# Mutating a nanobody against a Geomonas SMF family protein

Target, an SMF family protein from Geomonas: MKQGSFGGTLGNRGLLQLHKTAFFASHDAPAGLTVLARGWFERCCGGGGCVISGFQTPLERTLLGWLLEAGHPLVLVLARGLPLALAPGLERALERGELLVLTRYAASVTHACRDKCRQRNRHVVALADAVVVAYAAPGGELARLCAELPAGKPVSYLCESPGAP

Starting nanobody, numbered sequentially along the chain: DVQLVESGGGSVQAGGSLRLSCAASGRTDSIDLFAWFRQAPGKEREFVVAIGRKGGETSYADSVKGRFTISVDNAKDTVYLQMNSLKPEDTAVYYCAALEDEIGFTEEDAYWGLGTQVTVSS

This is the structural model for those sequences.
Amino acid sequence: MKQGSFGGTLGNRGLLQLHKTAFFASHDAPAGLTVLARGWFERCCGGGGCVISGFQTPLERTLLGWLLEAGHPLVLVLARGLPLALAPGLERALERGELLVLTRYAASVTHACRDKCRQRNRHVVALADAVVVAYAAPGGELARLCAELPAGKPVSYLCESPGAP
Amino acid sequence: DVQLVESGGGSVQAGGSLRLSCAASGRTDSIDLFAWFRQAPGKEREFVVAIGRKGGETSYADSVKGRFTISVDNAKDTVYLQMNSLKPEDTAVYYCAALEDEIGFTEEDAYWGLGTQVTVSS
């Protein structure tokens, strides 16, 4: 079935012209992965591209904080409608042209269920030029997403991924 | 749970000032953001200002920039809104909001106070 309602855009649509790297991590990523994610962030920071994610899981939120502090371009894809107001850091990024917020959901959708989060992650993959997976919990939703990634889409793993060749 | 109690509302003439307070209580250690919203009769609730609890970063709606100032007293878990140069269009119920998330304020994810009335006469 098609989406139940159309969503919205807020911010700099020009970021969609940049090279977009998706970043995913399962909710239960081990604490040690923060070091690997920091290293990856430092290698990507200062480049000409942007990072695209739902920025929902703890490690994804940590990365969001780093991107905002550095002023690095980012695309936030929501599994719900636009909020009433963005947090101050996101608002500043918006004003500086460093943020695009995308959603396929109307403002009346105020809750991000598992199915919407799954669909949101597929939307992120569809938009991205490359995918980085920091941690995919075995048997979890991200592991299933990884198993269905398009064959031609560049994918990098920060640590060994369950089920990867 | 977090409870928010606003105070300091009232009536003033245009050009006057008011200071609102919002006392937070309960499990406040997890709160990352505070905000003020307002709702005029027959309108949707609109954003006024937000502040990061520890870093102090702020964002203001354009309609209040330069006239309103938010601050937080972390020792008292109390948020303040100093409102200067008040205009009749500032008339509304003002709501304090608190958020454990770093993305944005929604009805379901934020804690909300019951509101305090501000009335500005021309």
């Amino acid at each position: 079935m098609k989406q139940g309602s159309f969503g919205g855009t807020l911010g700099n649509r020009g970021l969609l012209q940049l090279h977009k790297t998706a970043f995913f991590a399962s909710h239960d990523a081990p604490a040690g992965l923060t070091v690997l994610a920091r290293g990856w962030f430092e290698r990507c920071c200062g480049g000409g591209g942007c990072v695209i994610s739902g920025f929902q899981t703890p490690l994804e939120r940590t990365l969001l904080g780093w991107l905002l502090e550095a002023g690095h371009p980012l695309v936030l894809v929501l599994a719900r409608g636009l909020p009433l107001a963005l947090a101050p850091g996101l608002e500043r990024a918006l004003e500086r042209g460093e943020l695009l917020v995308l959603t396929r959901y109307a403002a009346s959708v105020t809750h991000a269920c598992r199915d919407k989060c799954r669909q949101r992650n597929r939307h992120v993959v569809a938009l991205a030029d490359a995918v980085v997976v920091a941690y995919a919990a075995p048997g979890g939703e991200l592991a299933r997403l990884c198993a269905e990634l398009p064959a031609g889409k560049p994918v990098s793993y920060l640590c060994e991924s369950p089920g990867a060749p | 749970d977090v409870q928010l109690v606003e105070s300091g509302g009232g009536s003033v003439q245009a050009g006057g000032s008011l200071r609102l307070s919002c006392a937070a209580s309960g499990r406040t250690d997890s709160i990352d953001l505070f905000a003020w919203f307002r709702q005029a009769p027959g309108k949707e609730r609109e954003f006024v200002v937000a502040i990061g609890r520890k870093g102090g970063e702020t964002s203001y709606a354009d309609s209040v920039k330069g006239r309103f100032t938010i601050s937080v007293d972390n020792a008292k878990d109390t948020v303040y809104l100093q409102m200067n140069s008040l205009k009749p269009e500032d008339t509304a119920v003002y709501y304090c909001a608190a958020l454990e998330d770093e993305i944005g304020f929604t009805e379901e994810d934020a804690y909300w106070g019951l509101g305090t009335q501000v009335t500005v006469s021309s």

Every verdict on binding here rests on scoring predicted structures, so neither structures nor outcomes are measured.

## CDR2 and CDR3 at the interface

Problem: What does I51->Y + G52->F do in the binder's CDR2?

Solution: It is predicted to impair binding severely. Both original residues only graze target P88, and the variant cannot be placed reliably. The rings may crowd this spot.

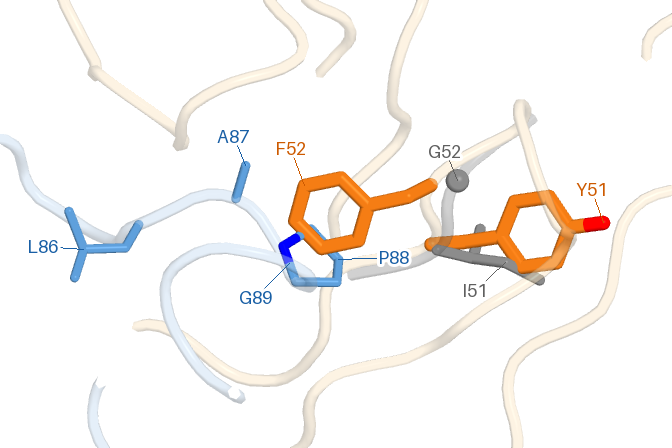
I51->Y + G52->F overlaid on the earlier pose near target L86 to G89, with old side chains gray, new ones orange and target residues blue. Throughout, dashed lines are the polar contacts of just the one model drawn; the discussion ignores those that don't recur across predictions.

Problem: How does the starting design respond to D101->S + G104->A + T106->V in CDR3?

Solution: It comes out behind in the prediction. Binder A104 now rests on target P83 and L86, and V106 adds target R80 and T110. However, D101's salt bridge to target R61 disappears, perhaps outweighing the added packing.

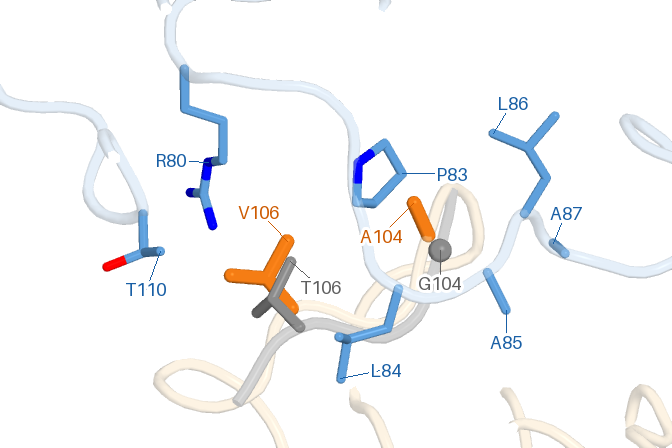
G104->A + T106->V near target R80, P83, L86 and T110.

Problem: What about G52->R + D101->S + D109->E, spanning both loops?

Solution: The calculation strongly disfavors it. Binder D101 and D109 originally pair with target R61 and R80. Disturbing these salt bridges may be costly, but no dependable pose remains to confirm that.

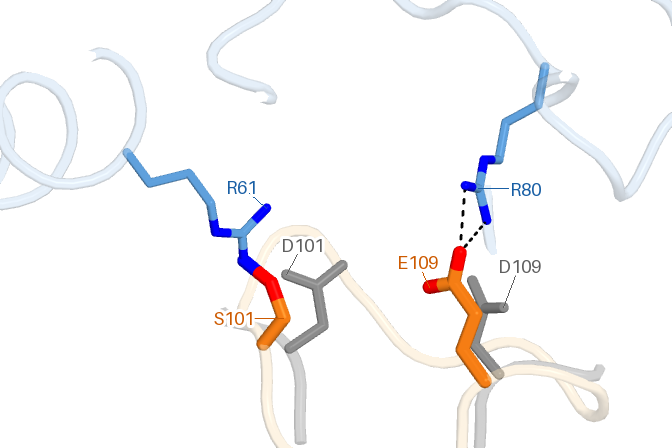
D101->S + D109->E with target R61 and R80.

Problem: How does S59->T + F105->N fare?

Solution: It is far inferior by the score. In the starting design, S59 lies against target P88 and E91, while F105 makes backbone hydrogen bonds to target L84 and A85. The variant's placement is uncertain, and neither mutation can be singled out.

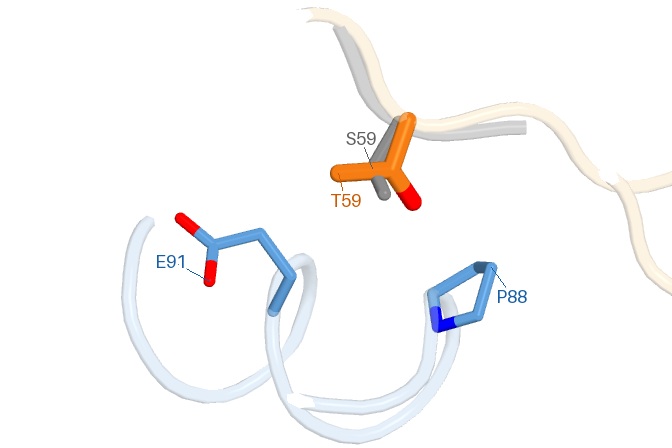
S59->T overlaid on the earlier pose beside target P88 and E91.

## Around the target's loop from R80 to A87

Problem: What follows from I103->L + G104->F + T106->Y in CDR3?

Solution: This step is predicted to improve binding and becomes the best design so far. Binder L103 keeps isoleucine's packing against target R61 and L90 and its backbone bond to A87, and also reaches L64. Where glycine only skims the surface, F104 settles against target L76, L78, P83, L86 and L90. Binder Y106 extends beyond target P83 to R80 and L82, and hydrogen bonds to the backbone of G81.

Elsewhere, binder K65 pairs with target E95, and binder E108 trades its hydrogen bond to target T110 for a salt bridge to R80. Burying the leucine-rich patch plausibly helps, though the mutations share the credit. All three carry forward.

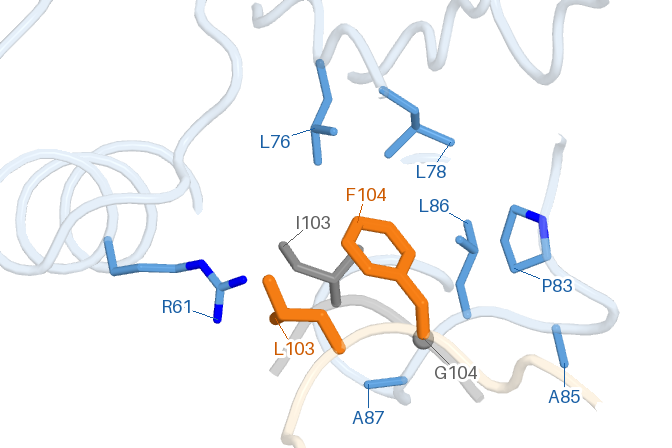
I103->L + G104->F among target R61, L76, L78, P83 and L86.

Problem: On this new background, what does L33->I + S59->P do?

Solution: It falls far behind in the prediction. In CDR1, I33 adds target P88 to the existing A87 contact, and binder P59 keeps serine's partners, but the bridge from binder D101 to target R61 is lost. Proline may strain the backbone, though the local contacts do not explain the drop.

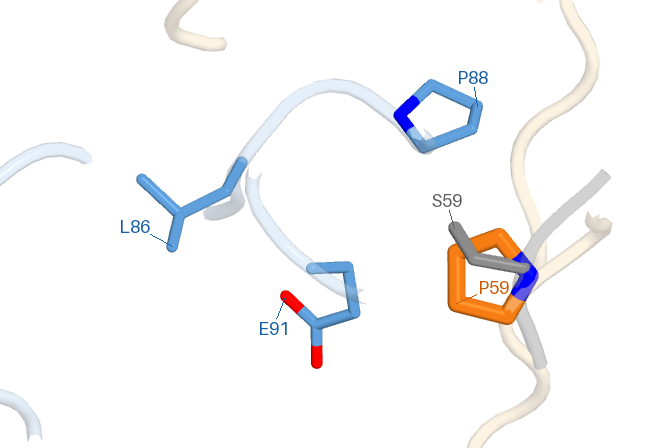
S59->P beside target L86, P88 and E91.

Problem: Where does G55->T + F104->L + Y106->T rank?

Solution: Far below the best design so far, by the score. Binder position 55 has no lasting contact either way. L104 retains only target P83, T106 only target R80, and binder D101 loses its salt bridge. The smaller side chains seem unable to cover what the rings do.

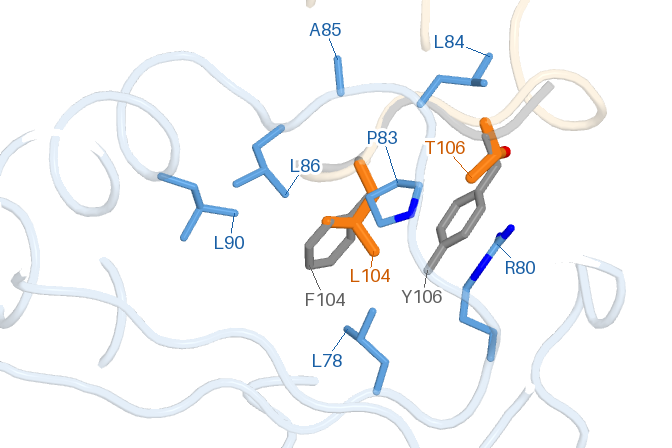
F104->L + Y106->T near target L78, R80, P83, L86 and L90.

Problem: What if the step is F105->L + Y106->T?

Solution: It is predicted to be very damaging. Binder L105 preserves the backbone bonds, but T106 gives up target G81 and L82. Binder F104, E108 and W112 also lose target L90, R80 and L84, respectively, suggesting that one or both replaced rings brace the wider interface.

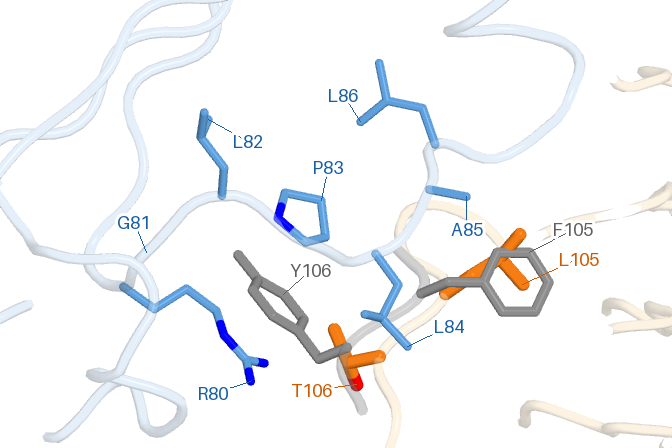
F105->L + Y106->T along target R80 to L86.

## The rim near target L84 and P88

Problem: How do the charge changes G52->D + E107->R fare?

Solution: They come out ahead in the prediction, and both join the best design so far. Before and after, binder position 52 only brushes target P88, and position 107 target L84. The contacts do not explain the gain; longer-range electrostatics or loop shape might.

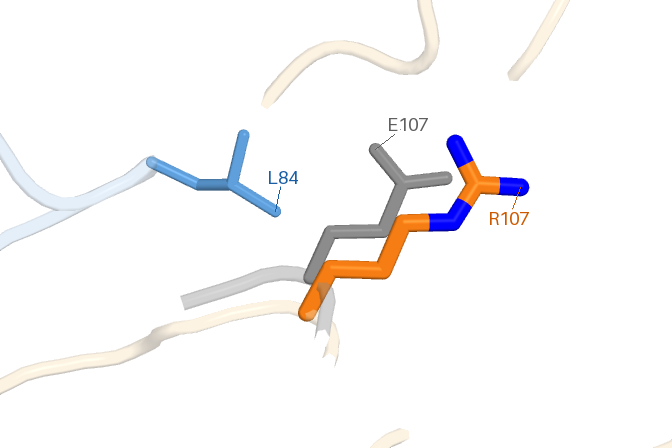
E107->R beside target L84.

Problem: With those in place, what does A50->P + I51->R do in CDR2?

Solution: The calculation heavily disfavors it. Both positions keep their relation to target P88, but their neighbors rearrange: binder E57 and S59 leave P88, T58 meets it, and E57 engages target R92 more closely. Binder F104 also loses target L90. A distorted CDR2 backbone could be responsible.

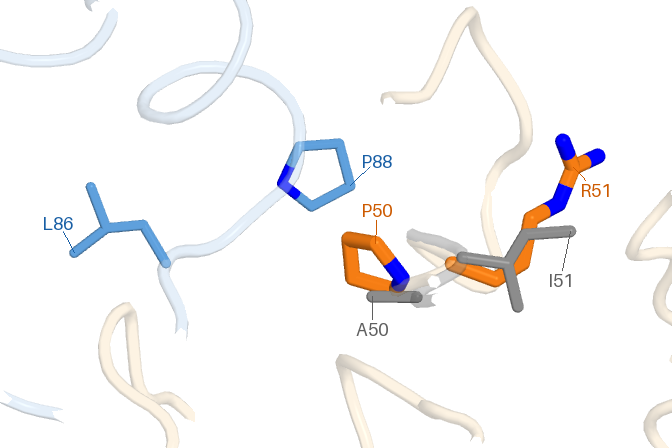
A50->P + I51->R near target L86 and P88.

## CDR3 and its neighboring loops

Problem: What is the effect of L33->F + L103->E + F104->S?

Solution: Predicted binding is greatly impaired. The original residues meet target A87 and the leucine-rich patch, whereas the variant finds no convincing position. Charged or polar side chains probably suit that patch poorly, since burying them means shedding water.

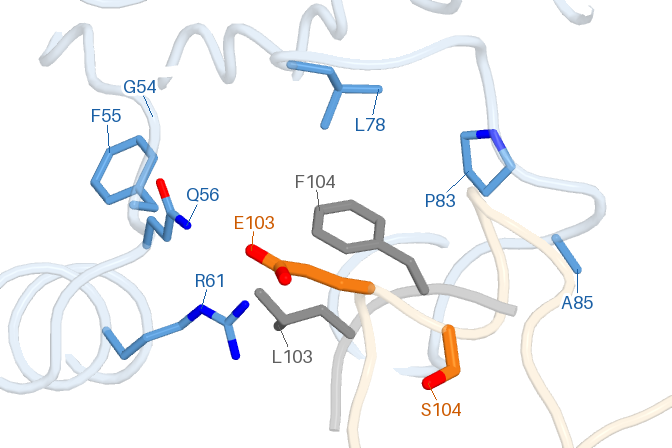
L103->E + F104->S overlaid on the earlier pose near target F55, R61, L78 and P83.

Problem: How does S59->L + F105->I compare?

Solution: It is inferior by the score. Binder L59 still meets target P88 and E91, and I105 keeps the backbone bonds and the packing against target A85. The visible loss lies elsewhere, in the bridge from binder K65 to target E95, which may contribute.

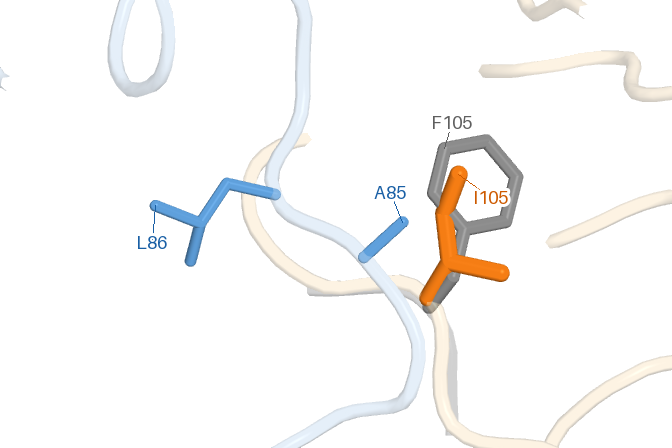
F105->I beside target A85 and L86.

Problem: What happens with L103->E + F104->L + Y106->D?

Solution: This step is predicted to be highly damaging. Side chains that cover target L64, L78, L82 and their surroundings are replaced together, and no trustworthy pose emerges. Acids are likely a poor match for this mostly nonpolar surface, even with arginines nearby.

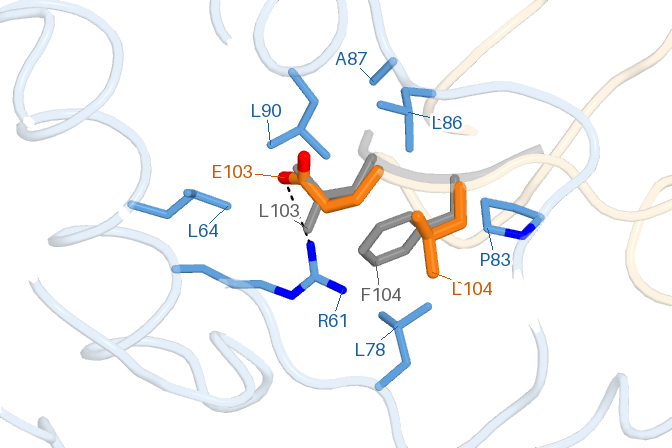
L103->E + F104->L among target R61, L64, L78, L86 and L90.

Problem: What does the calculation make of E57->L + S59->A + L103->G?

Solution: It strongly disfavors the combination. Binder L57 touches target R92 but cannot form glutamate's salt bridge, while A59 keeps serine's contacts. Binder G103 holds the backbone bond to target A87 but has no side chain for R61, L64 and L90. Either loss could matter.

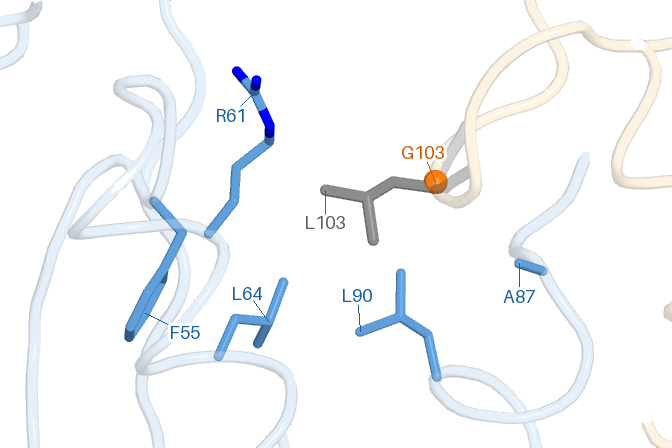
L103->G near target R61, L64, A87 and L90.

Problem: Where does D101->Q + L103->R + F105->L land?

Solution: Behind the best design so far in the prediction. Binder R103 retains leucine's packing and adds a hydrogen bond to the backbone of target F55, while L105 keeps that position's contacts. Yet target R61 loses its partner, binder D101, and gains a positive neighbor, probably an unfavorable exchange.

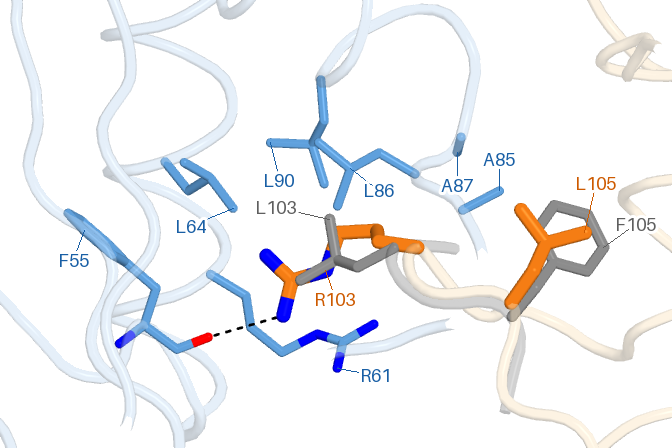
L103->R + F105->L with target F55, R61, L64, A85 and L90.

Problem: What comes of L33->F + I51->T?

Solution: It is predicted to be tolerated, scoring about level, and is not carried forward. Binder F33 touches target P88 as well as A87, and T51 stays marginal. Binder L103 gains target A87 but loses L64, so small shifts may cancel. This suggests that L33->F is not the main liability in its earlier combination with L103->E + F104->S.

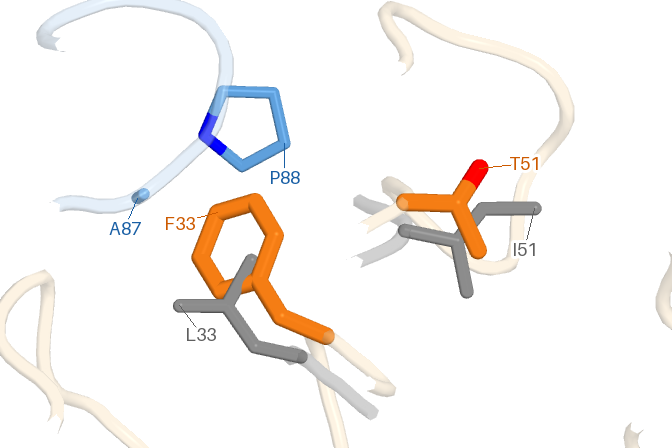
L33->F + I51->T beside target A87 and P88.

Problem: How does F105->G + D109->W turn out?

Solution: It comes out far behind in the prediction, with no reliable placement. Glycine may loosen the backbone that pairs with target L84 and A85, and tryptophan cannot replace the salt bridge to target R80.

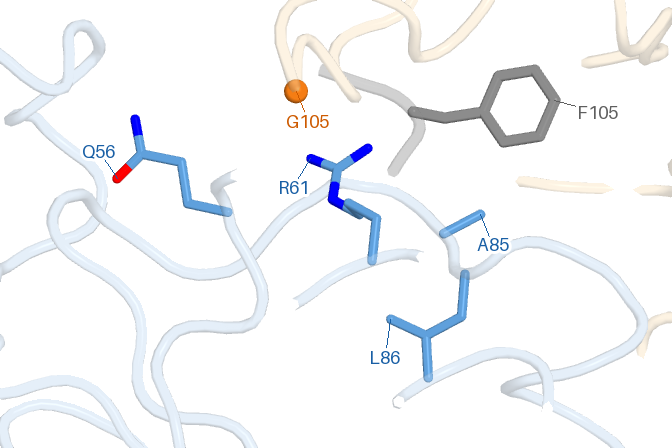
F105->G overlaid on the earlier pose near target Q56, R61, A85 and L86.

## The whole interface

The best design overall is far superior to the start by the score and has a confidently predicted interface. It carries G52->D + I103->L + G104->F + T106->Y + E107->R.

Its sequence: DVQLVESGGGSVQAGGSLRLSCAASGRTDSIDLFAWFRQAPGKEREFVVAIDRKGGETSYADSVKGRFTISVDNAKDTVYLQMNSLKPEDTAVYYCAALEDELFFYREDAYWGLGTQVTVSS

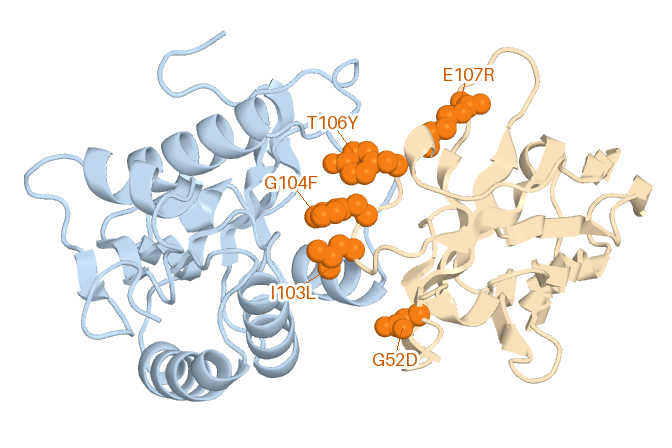
The final complex, with the target pale blue, the binder pale orange and side chains that differ from the start as orange spheres.

The predictions favor a CDR3 that covers the target's nonpolar surface: an aliphatic residue at 103 against target R61, L64 and L90, phenylalanine at 104 on the leucine-rich patch, and tyrosine at 106 along target R80 to P83. Binder L103 and F105 fasten this segment through backbone hydrogen bonds, while framework F37, F47 and W112 cover target L84 and A85.

Around that core, they favor complementary charges: binder E57 for target R92, K65 for target E95, D101 for target R61, and E108 and D109 for target R80. Binder D52 and R107 are favored as a pair, for unclear reasons.

Because every step combines mutations, single-position advice remains an inference. The predictions disfavor combinations that put proline at binder 50 or 59, place a bulky residue at 52, remove salt bridges, make 103 charged or glycine, or replace the aromatic rings at 104 to 106.